# Designing a minibinder against the toxin RelE

The target is the bacterial addiction module toxin RelE.

Target sequence: MRIVETPVFSRRVAELLSDDEYRVLQLRLLHSPETGRVIVRTGGARKVRWALPRTGKSRGVRVIYYYAAADGVIYMLAAYAKTEQRDLTSSQKNALRMIIAGFVGLTGLASRLDTVSRANLHA

Starting binder sequence: MSEELERYREEAKELVRESFRKFGKILERAFREIGYERIPEGLRRLVEREKRKLVEAASKVEDVEKFKEKILEAVRRLADSILSEYFEQ

Predicted starting complex, target first:
């Protein structure tokens, strides 16, 4: 099981979480990849809420990810603060749908290439 | 051995082309649903560029795992282009 980050996620998570906080989140998702709720109309993106108790206020970070169970990969797609927005906009959901559809297609390519490799390349 | 590798390369090229054709249709539909007549020119060029890079890599593949890493890199660049527009202000 591995985590793959989009560049936009990497930039945002660095602004929102300490390294230690992010490591705890990574371990949580590696152990329980289906912990986030599926977001309707995104093709399977999940949202997990991550509390930040250190501020003394109820601050939270939202992490959007896609779990490609067949490949054992968690794609970290986006992150934002609770104070920046409540729910994803329709445009954001549409963007996630576009990317997840692309990931499914290209993940299928990797699997099909493994099948071709076994048939054609006997190493 | 050489025949097997060349067959793999041809099949990999076709799989890349097929995957990008399907992705292009998905993008076209998604942008029409939010009121655009066309995929933005910059994104269209990026998608075509990533396709050409992967077809070229497939034609020269010697290490299947390295080729799969190039696929993941292309996915990350496409995701950055699309997601940053909506998730990064």
């Amino acid at each position: 099981m591995r985590i793959v980050e989009t560049p936009v996620f990497s930039r945002r998570v660095a602004e929102l979480l300490s390294d230690d906080e992010y490591r705890v989140l990574q371990l949580r998702l590696l152990h329980s990849p289906e912990t986030g709720r599926v977001i309707v109309r995104t093709g399977g993106a999940r949202k997990v809420r991550w509390a930040l108790p250190r501020t003394g206020k109820s601050r939270g970070v939202r992490v959007i990810y896609y779990y490609a169970a067949a490949d054992g990969v968690i794609y970290m797609l986006a992150a934002y603060a609770k104070t920046e927005q409540r729910d994803l906009t329709s445009s954001q959901k549409n963007a996630l749908r576009m990317i997840i559809a692309g990931f499914v297609g290209l993940t299928g390519l990797a699997s099909r290439l493994d099948t071709v490799s076994r048939a054609n390349l006997h190493a | 051995m050489s025949e097997e590798l060349e067959r793999y390369r041809e099949e990999a090229k076709e799989l890349v082309r097929e995957s990008f054709r399907k992705f292009g249709k998905i993008l076209e539909r998604a942008f029409r649903e939010i009121g655009y007549e066309r995929i933005p020119e910059g994104l269209r060029r990026l998608v075509e560029r990533e396709k050409r890079k992967l077809v070229e890599a497939a034609s020269k593949v010697e290490d299947v795992e390295k080729f799969k890493e190039k696929i993941l890199e292309a996915v990350r660049r496409l995701a950055d282009s699309i997601l940053s527009e909506y998730f990064e202000q």

None of these binders has been made or tested, so every structure and binding effect here is computed rather than measured.

## Variant 1

Compared with the parent sequence (the best design so far, here the starting binder), does I26K+I82V+E88F improve binding?

Prediction: No, binding declines. Binder K26 and V82 keep the contacts of the isoleucines they replace. In the binder's tail, F88 lies against target V8 and R12 but cannot form E88's salt bridge with target R11. Binder D80 loses its bridge to R11 too, so lost charge pairing is a plausible cause. The parent sequence stays.

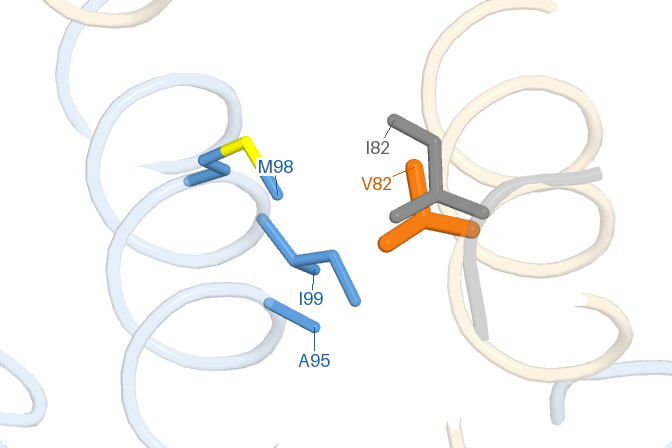
I82V beside target A95, M98 and I99, with the old side chain gray, the new one orange and target residues blue. In every panel, a dashed line is a polar contact in that particular model; the text goes by what most predictions agree on, which may be fewer bonds.

## Variant 2

How does Y8F+F67L+A79K affect the bound state?

Prediction: It is stabilised, and the binder shifts on the target. In binder helix 3, A79 touches target T6, I99 and F103, whereas the longer, positive K79 forms a salt bridge with target D71 and lies along Y75 and F103. In helix 1, F8 trades target L113 for N120 and L121, while binder L67 still meets L113. No substitution can be credited alone, and all three carry forward.

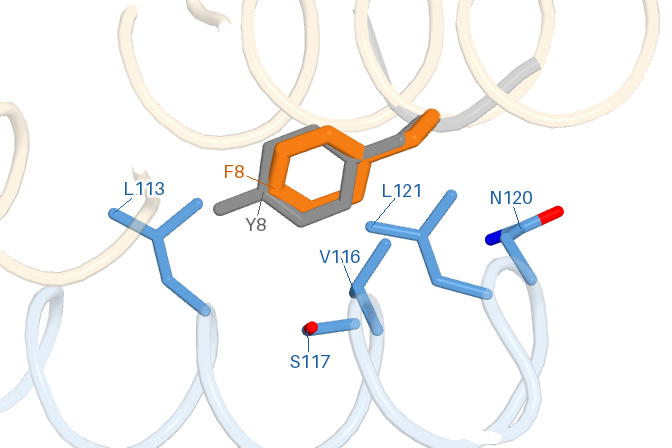
Y8F near target L113, V116, S117, N120 and L121, with the old binder overlaid on the new pose.

## Variant 3

If we make E33S+V75H, do we lose affinity?

Prediction: Yes, affinity falls sharply. E33, in binder helix 1, rests against target S91, N94, A95 and M98, a patch the short serine hardly reaches. In helix 3, H75 keeps target L106 and adds T107, but a polar ring probably suits that leucine less well than valine does. Neither substitution is kept.

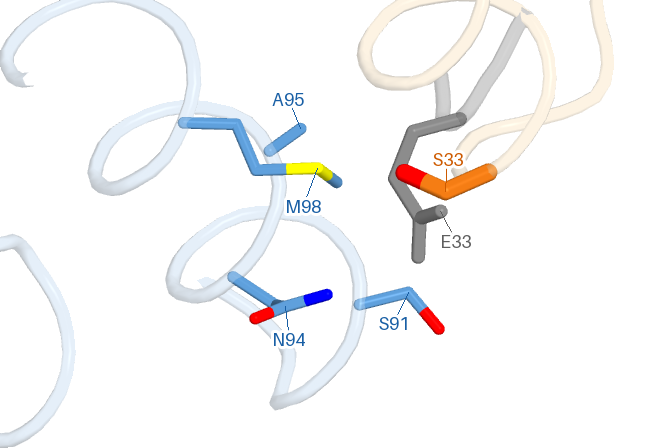
E33S with target S91, N94, A95 and M98.

## Variant 4

Which binds more tightly, E4K+A30W or the parent sequence?

Prediction: The parent sequence does, and it stays. Binder position 4 only grazes the target either way. W30, in helix 1, hydrogen-bonds to the backbone of target A95 but gives up M98, and nearby binder E33 loses target S91 and N94. The bulky indole may be displacing its neighbours.

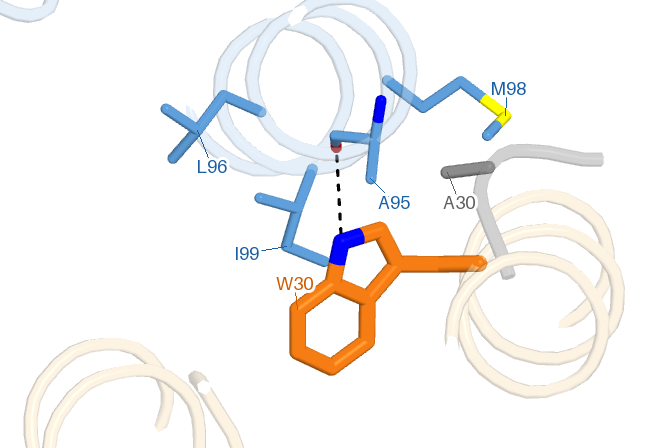
A30W with target A95, L96, M98 and I99.

## Variant 5

Would F8L+V75F make the binder better?

Prediction: Probably not; it looks worse and is set aside. Binder L8 keeps target V116, S117 and L121 but loses N120, while binder F75 extends beyond target L106 to T107 and L109. Position 8 may need a broad ring, or position 75 may accommodate one poorly; this pair cannot tell us which.

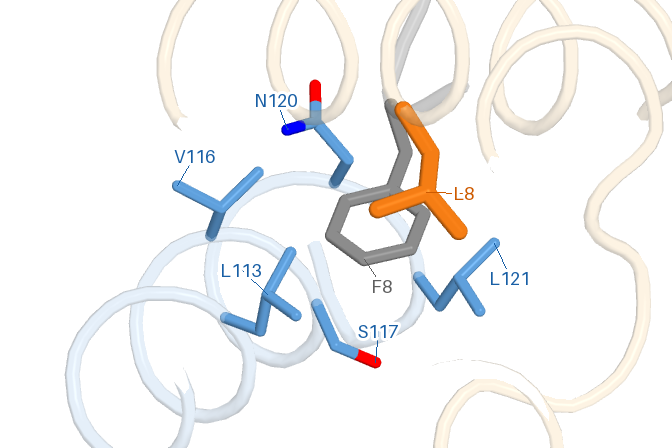
F8L among target L113, V116, S117, N120 and L121.

## Variant 6

Does E18Y+K79F+I82M improve binding over the parent sequence?

Prediction: No, binding declines steeply. Binder E18's salt bridge with target R112 disappears, as does binder K79's with target D71. F79 gains target L77 and I99, M82 exchanges target F103 for M98, and the binder moves. The added hydrophobic contact seems a poor replacement for the charge pairs, and nothing carries forward.

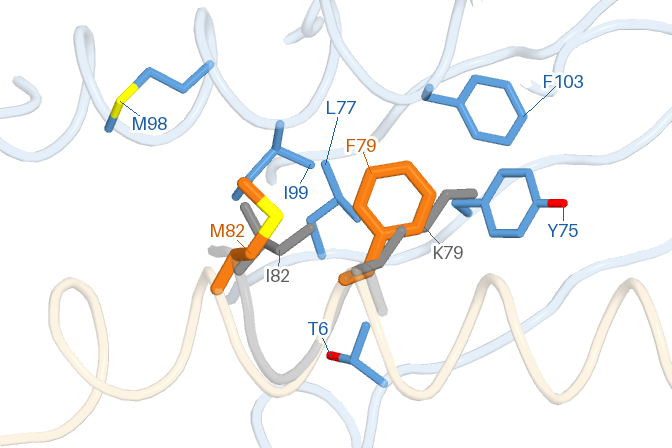
K79F+I82M near target Y75, L77, M98, I99 and F103, with the old binder overlaid on the new pose.

## Variant 7

What does F23T+K79M do to the bound state?

Prediction: It is essentially unaltered in stability. Binder M79 loses the bridge to target D71 but adds T6 and I99. In helix 1, T23 gives up target L106 and hydrogen-bonds to the backbone of target G102. Gains and losses may cancel, and the parent sequence stays.

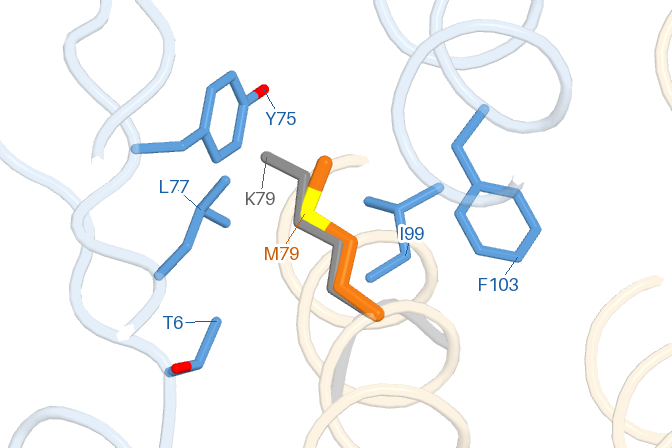
K79M near target T6, Y75, L77, I99 and F103, with the old binder overlaid on the new pose.

## Variant 8

Does R7H+A30F cost us affinity?

Prediction: No, we gain it. In binder helix 1, H7 adds a hydrogen bond to target N120, and F30 covers target A95 and I99 while releasing M98. Nearby, binder F23 gains target I99 and binder I26 gains target G102. A snugger hydrophobic face, the hydrogen bond or both could be responsible. Both substitutions join the parent sequence.

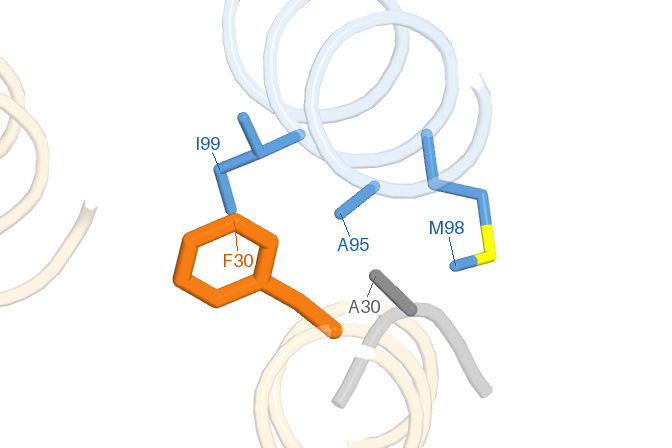
A30F against target A95, M98 and I99.

## Variant 9

Between E33Q+V64L and the parent sequence, which holds the target more tightly?

Prediction: The parent sequence, which is retained. Binder E33 hydrogen-bonds to target S91 through both backbone and side chain, and also touches N94, A95 and M98. Q33 keeps only A95. In helix 3, L64 makes firmer contact with target L113, but binder I71 loses that residue, so the larger side chain may merely take over a neighbour's role.

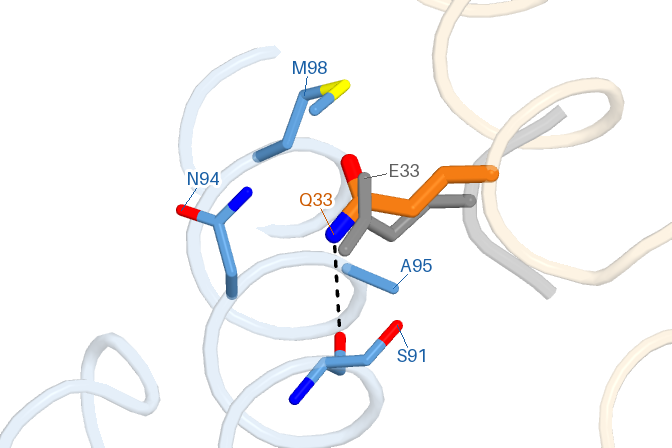
E33Q with target S91, N94, A95 and M98.

## Variant 10

Would the binder benefit from F20I+K79I?

Prediction: Probably not; it looks far worse. In binder helix 1, I20 scarcely reaches target L106, which F20 rests against. Binder I79 meets target I99 and F103 but loses D71 and Y75. The pose changes, and binder F23 loses target I99 and F103. These shorter, branched side chains may fail to hold the helices in place, and both are dropped.

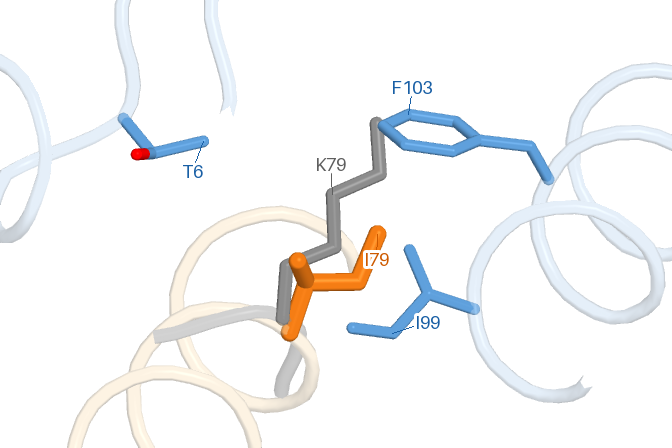
K79I near target T6, I99 and F103, with the old binder overlaid on the new pose.

## Variant 11

Relative to the parent sequence, is binding improved by E33L+R76L+F87G?

Prediction: No, binding declines. Binder L76 removes a positive charge near target R2, which should help in principle. However, binder L33 cannot make the side-chain hydrogen bond to target S91, and G87 strips the tail of a ring that contacts target L77, L88, Q92 and L96. Those losses probably dominate, and the parent sequence stays.

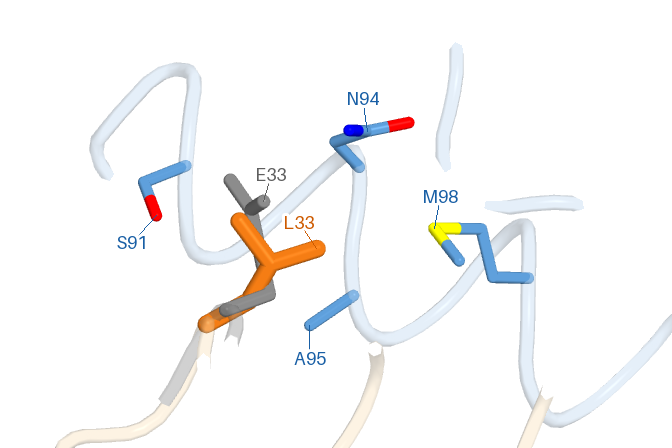
E33L with target S91, N94, A95 and M98.

## Variant 12

How does the bound state respond to I34E+L72F+D80E?

Prediction: It is destabilised. D80, in binder helix 3, pairs with target R2 and hydrogen-bonds to target Y75. E80 has the same charge but touches target V4 instead, suggesting that length matters here. Binder F72 gains target T107 and A110, while E34 remains peripheral and its neighbour E33 loses its bonds to target S91. None of the three is kept.

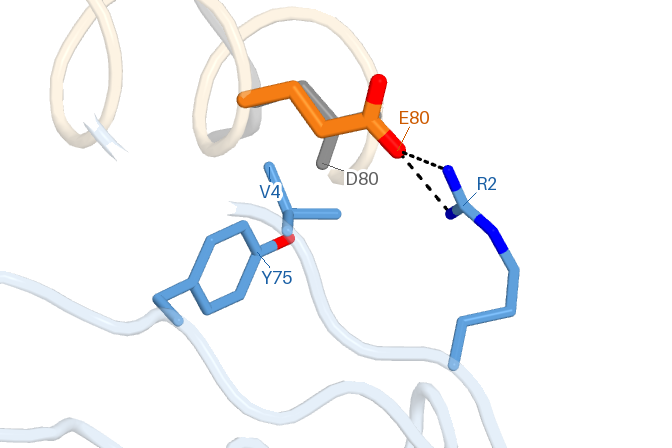
D80E beside target R2, V4 and Y75.

## Variant 13

If we introduce E33N+K79R, does affinity drop?

Prediction: No, affinity is roughly kept. Binder R79 preserves the salt bridge with target D71, adds a hydrogen bond to target Y75 and reaches A68. The shorter binder N33 loses the bonds to target S91 and retains only M98. The substitutions may offset each other or each matter little. The parent sequence is unchanged.

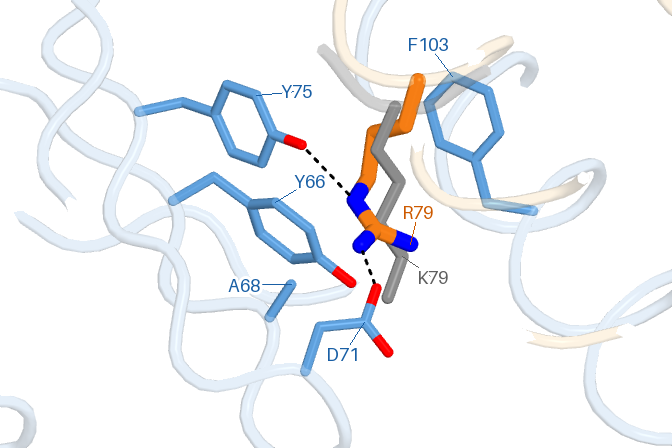
K79R among target Y66, A68, D71, Y75 and F103.

## Variant 14

Which is the tighter binder, H7R+L83F or the parent sequence?

Prediction: The H7R+L83F variant, which becomes the parent sequence. In binder helix 3, F83 keeps target Y75 and F103 and exchanges Y66 for L77 and I99, spanning hydrophobic residues on a strand and a helix. H7R restores the starting arginine and loses the hydrogen bond to target N120. That makes F83 the likelier source of the gain, though it is not tested alone.

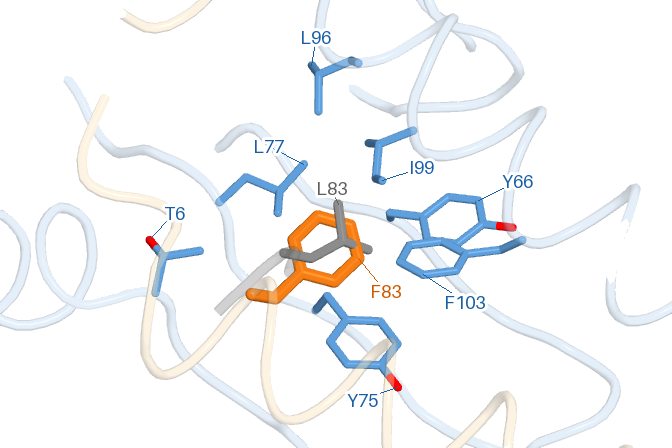
L83F among target Y66, Y75, L77, I99 and F103.

## Variant 15

Does V16T+K79M bind better than the parent sequence?

Prediction: No, binding declines greatly. Binder M79 lies against target A68, Y75 and F103 but cannot pair with D71. In helix 1, T16 brings a polar side chain against target L109, which valine only brushes. K79M is tolerated in variant 7, where other contacts appear, so the cost of losing the bridge may depend on context, or T16 may share the blame. Both are discarded.

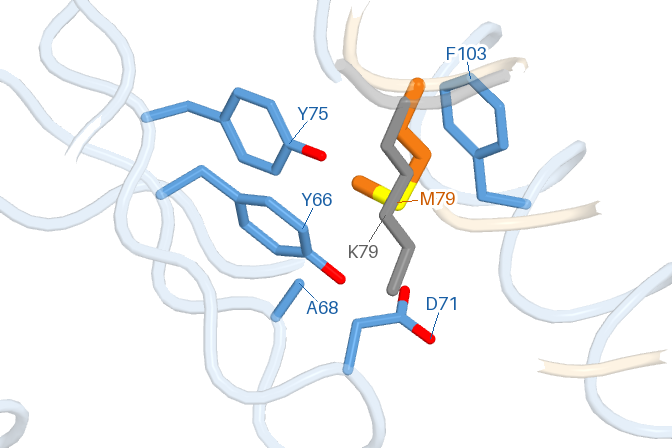
K79M among target Y66, A68, D71, Y75 and F103.

## Variant 16

What is the impact of F30W+E33M+S84L on the bound state?

Prediction: It is destabilised. Binder W30 adds target M98 and a hydrogen bond to the backbone of target A95, and binder L84 settles against target V4. Yet binder M33 loses the hydrogen bond to target S91, and binder F83 loses target I99. The lost contacts seem to be worth more than the new ones, and the parent sequence stays.

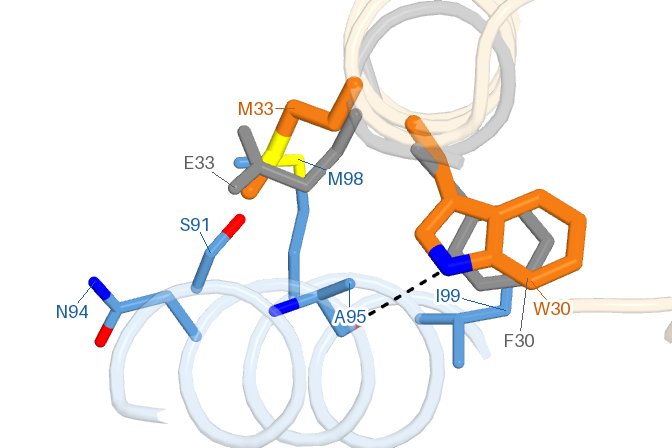
F30W+E33M with target S91, N94, A95, M98 and I99.

## Variant 17

Do we give up affinity with E4A+K79R+F83L?

Prediction: Yes, affinity falls a long way. Binder position 4 remains marginal, and R79 keeps the bridge to target D71. Returning to L83 loses target L77 and I99, and binder V75 parts from target F103. This supports a role for the ring at 83, although the contacts do not fully explain so large a drop. The variant is set aside.

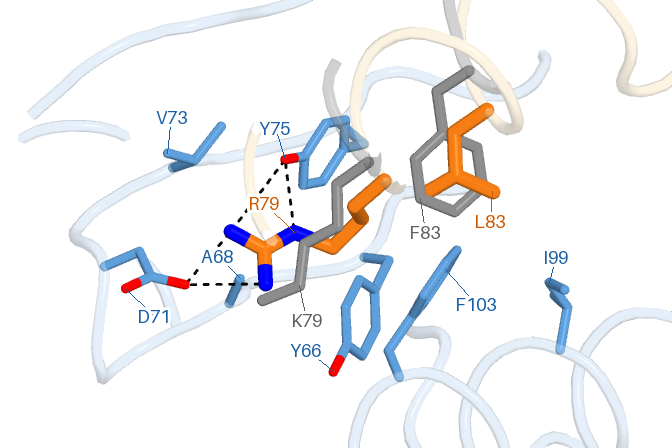
K79R+F83L near target A68, D71, Y75, I99 and F103.

## Variant 18

Would K68Y+L72Q give a better binder?

Prediction: Probably not; it looks about the same. In binder helix 3, Y68 replaces lysine's salt bridge to target D114 with hydrogen bonds to the same residue, and also touches target L113. Binder Q72 loses leucine's contact with target T107 and finds no lasting partner. The exchange appears even, and the parent sequence stays.

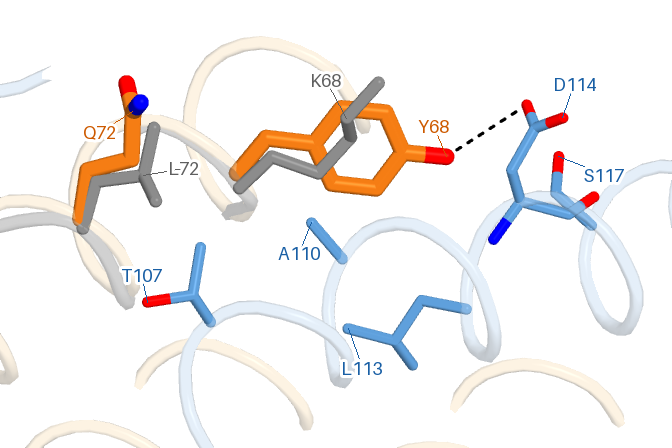
K68Y+L72Q with target T107, A110, L113, D114 and S117.

## Which design comes out best?

Variant 14 does, and it is predicted to bind far better than the starting binder. It carries Y8F+A30F+F67L+A79K+L83F, with position 7 back at its original arginine.

Final sequence: MSEELERFREEAKELVRESFRKFGKILERFFREIGYERIPEGLRRLVEREKRKLVEAASKVEDVEKLKEKILEAVRRLKDSIFSEYFEQ

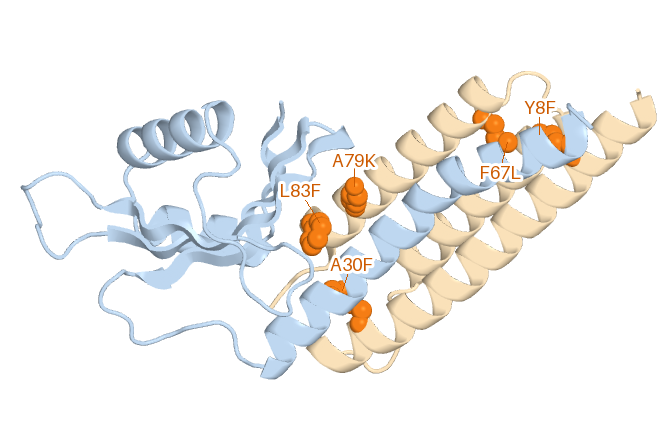
The final complex, with the target pale blue, the binder pale orange and side chains that differ from the start as orange spheres.

## What does RelE want from a binder?

The predictions favor aromatic side chains along the target's hydrophobic surface. Binder F23, F30 and F83 gather around target I99, with F23 and F83 also meeting F103. Binder F20 covers target L106, F8 lies along the target helix from L113 to L121, and F87 holds the tail against target T6 and L96.

They also favor well-placed charges around that surface. Binder position 79 does best with a long, positive side chain that reaches target D71: lysine, or possibly arginine. Acidic residues suit binder positions 80, 18 and 33, where aspartate meets target R2 and the glutamates meet target R112 and S91, respectively.

The predictions discourage tryptophan at binder position 30, rings at 75, glutamate at 80, and smaller replacements for the phenylalanines at 8, 20, 83 and 87. Variants with an uncharged replacement for binder K79 usually fare far worse, and none that replaces E33 improves. Because every variant combines substitutions, each of these preferences is an inference.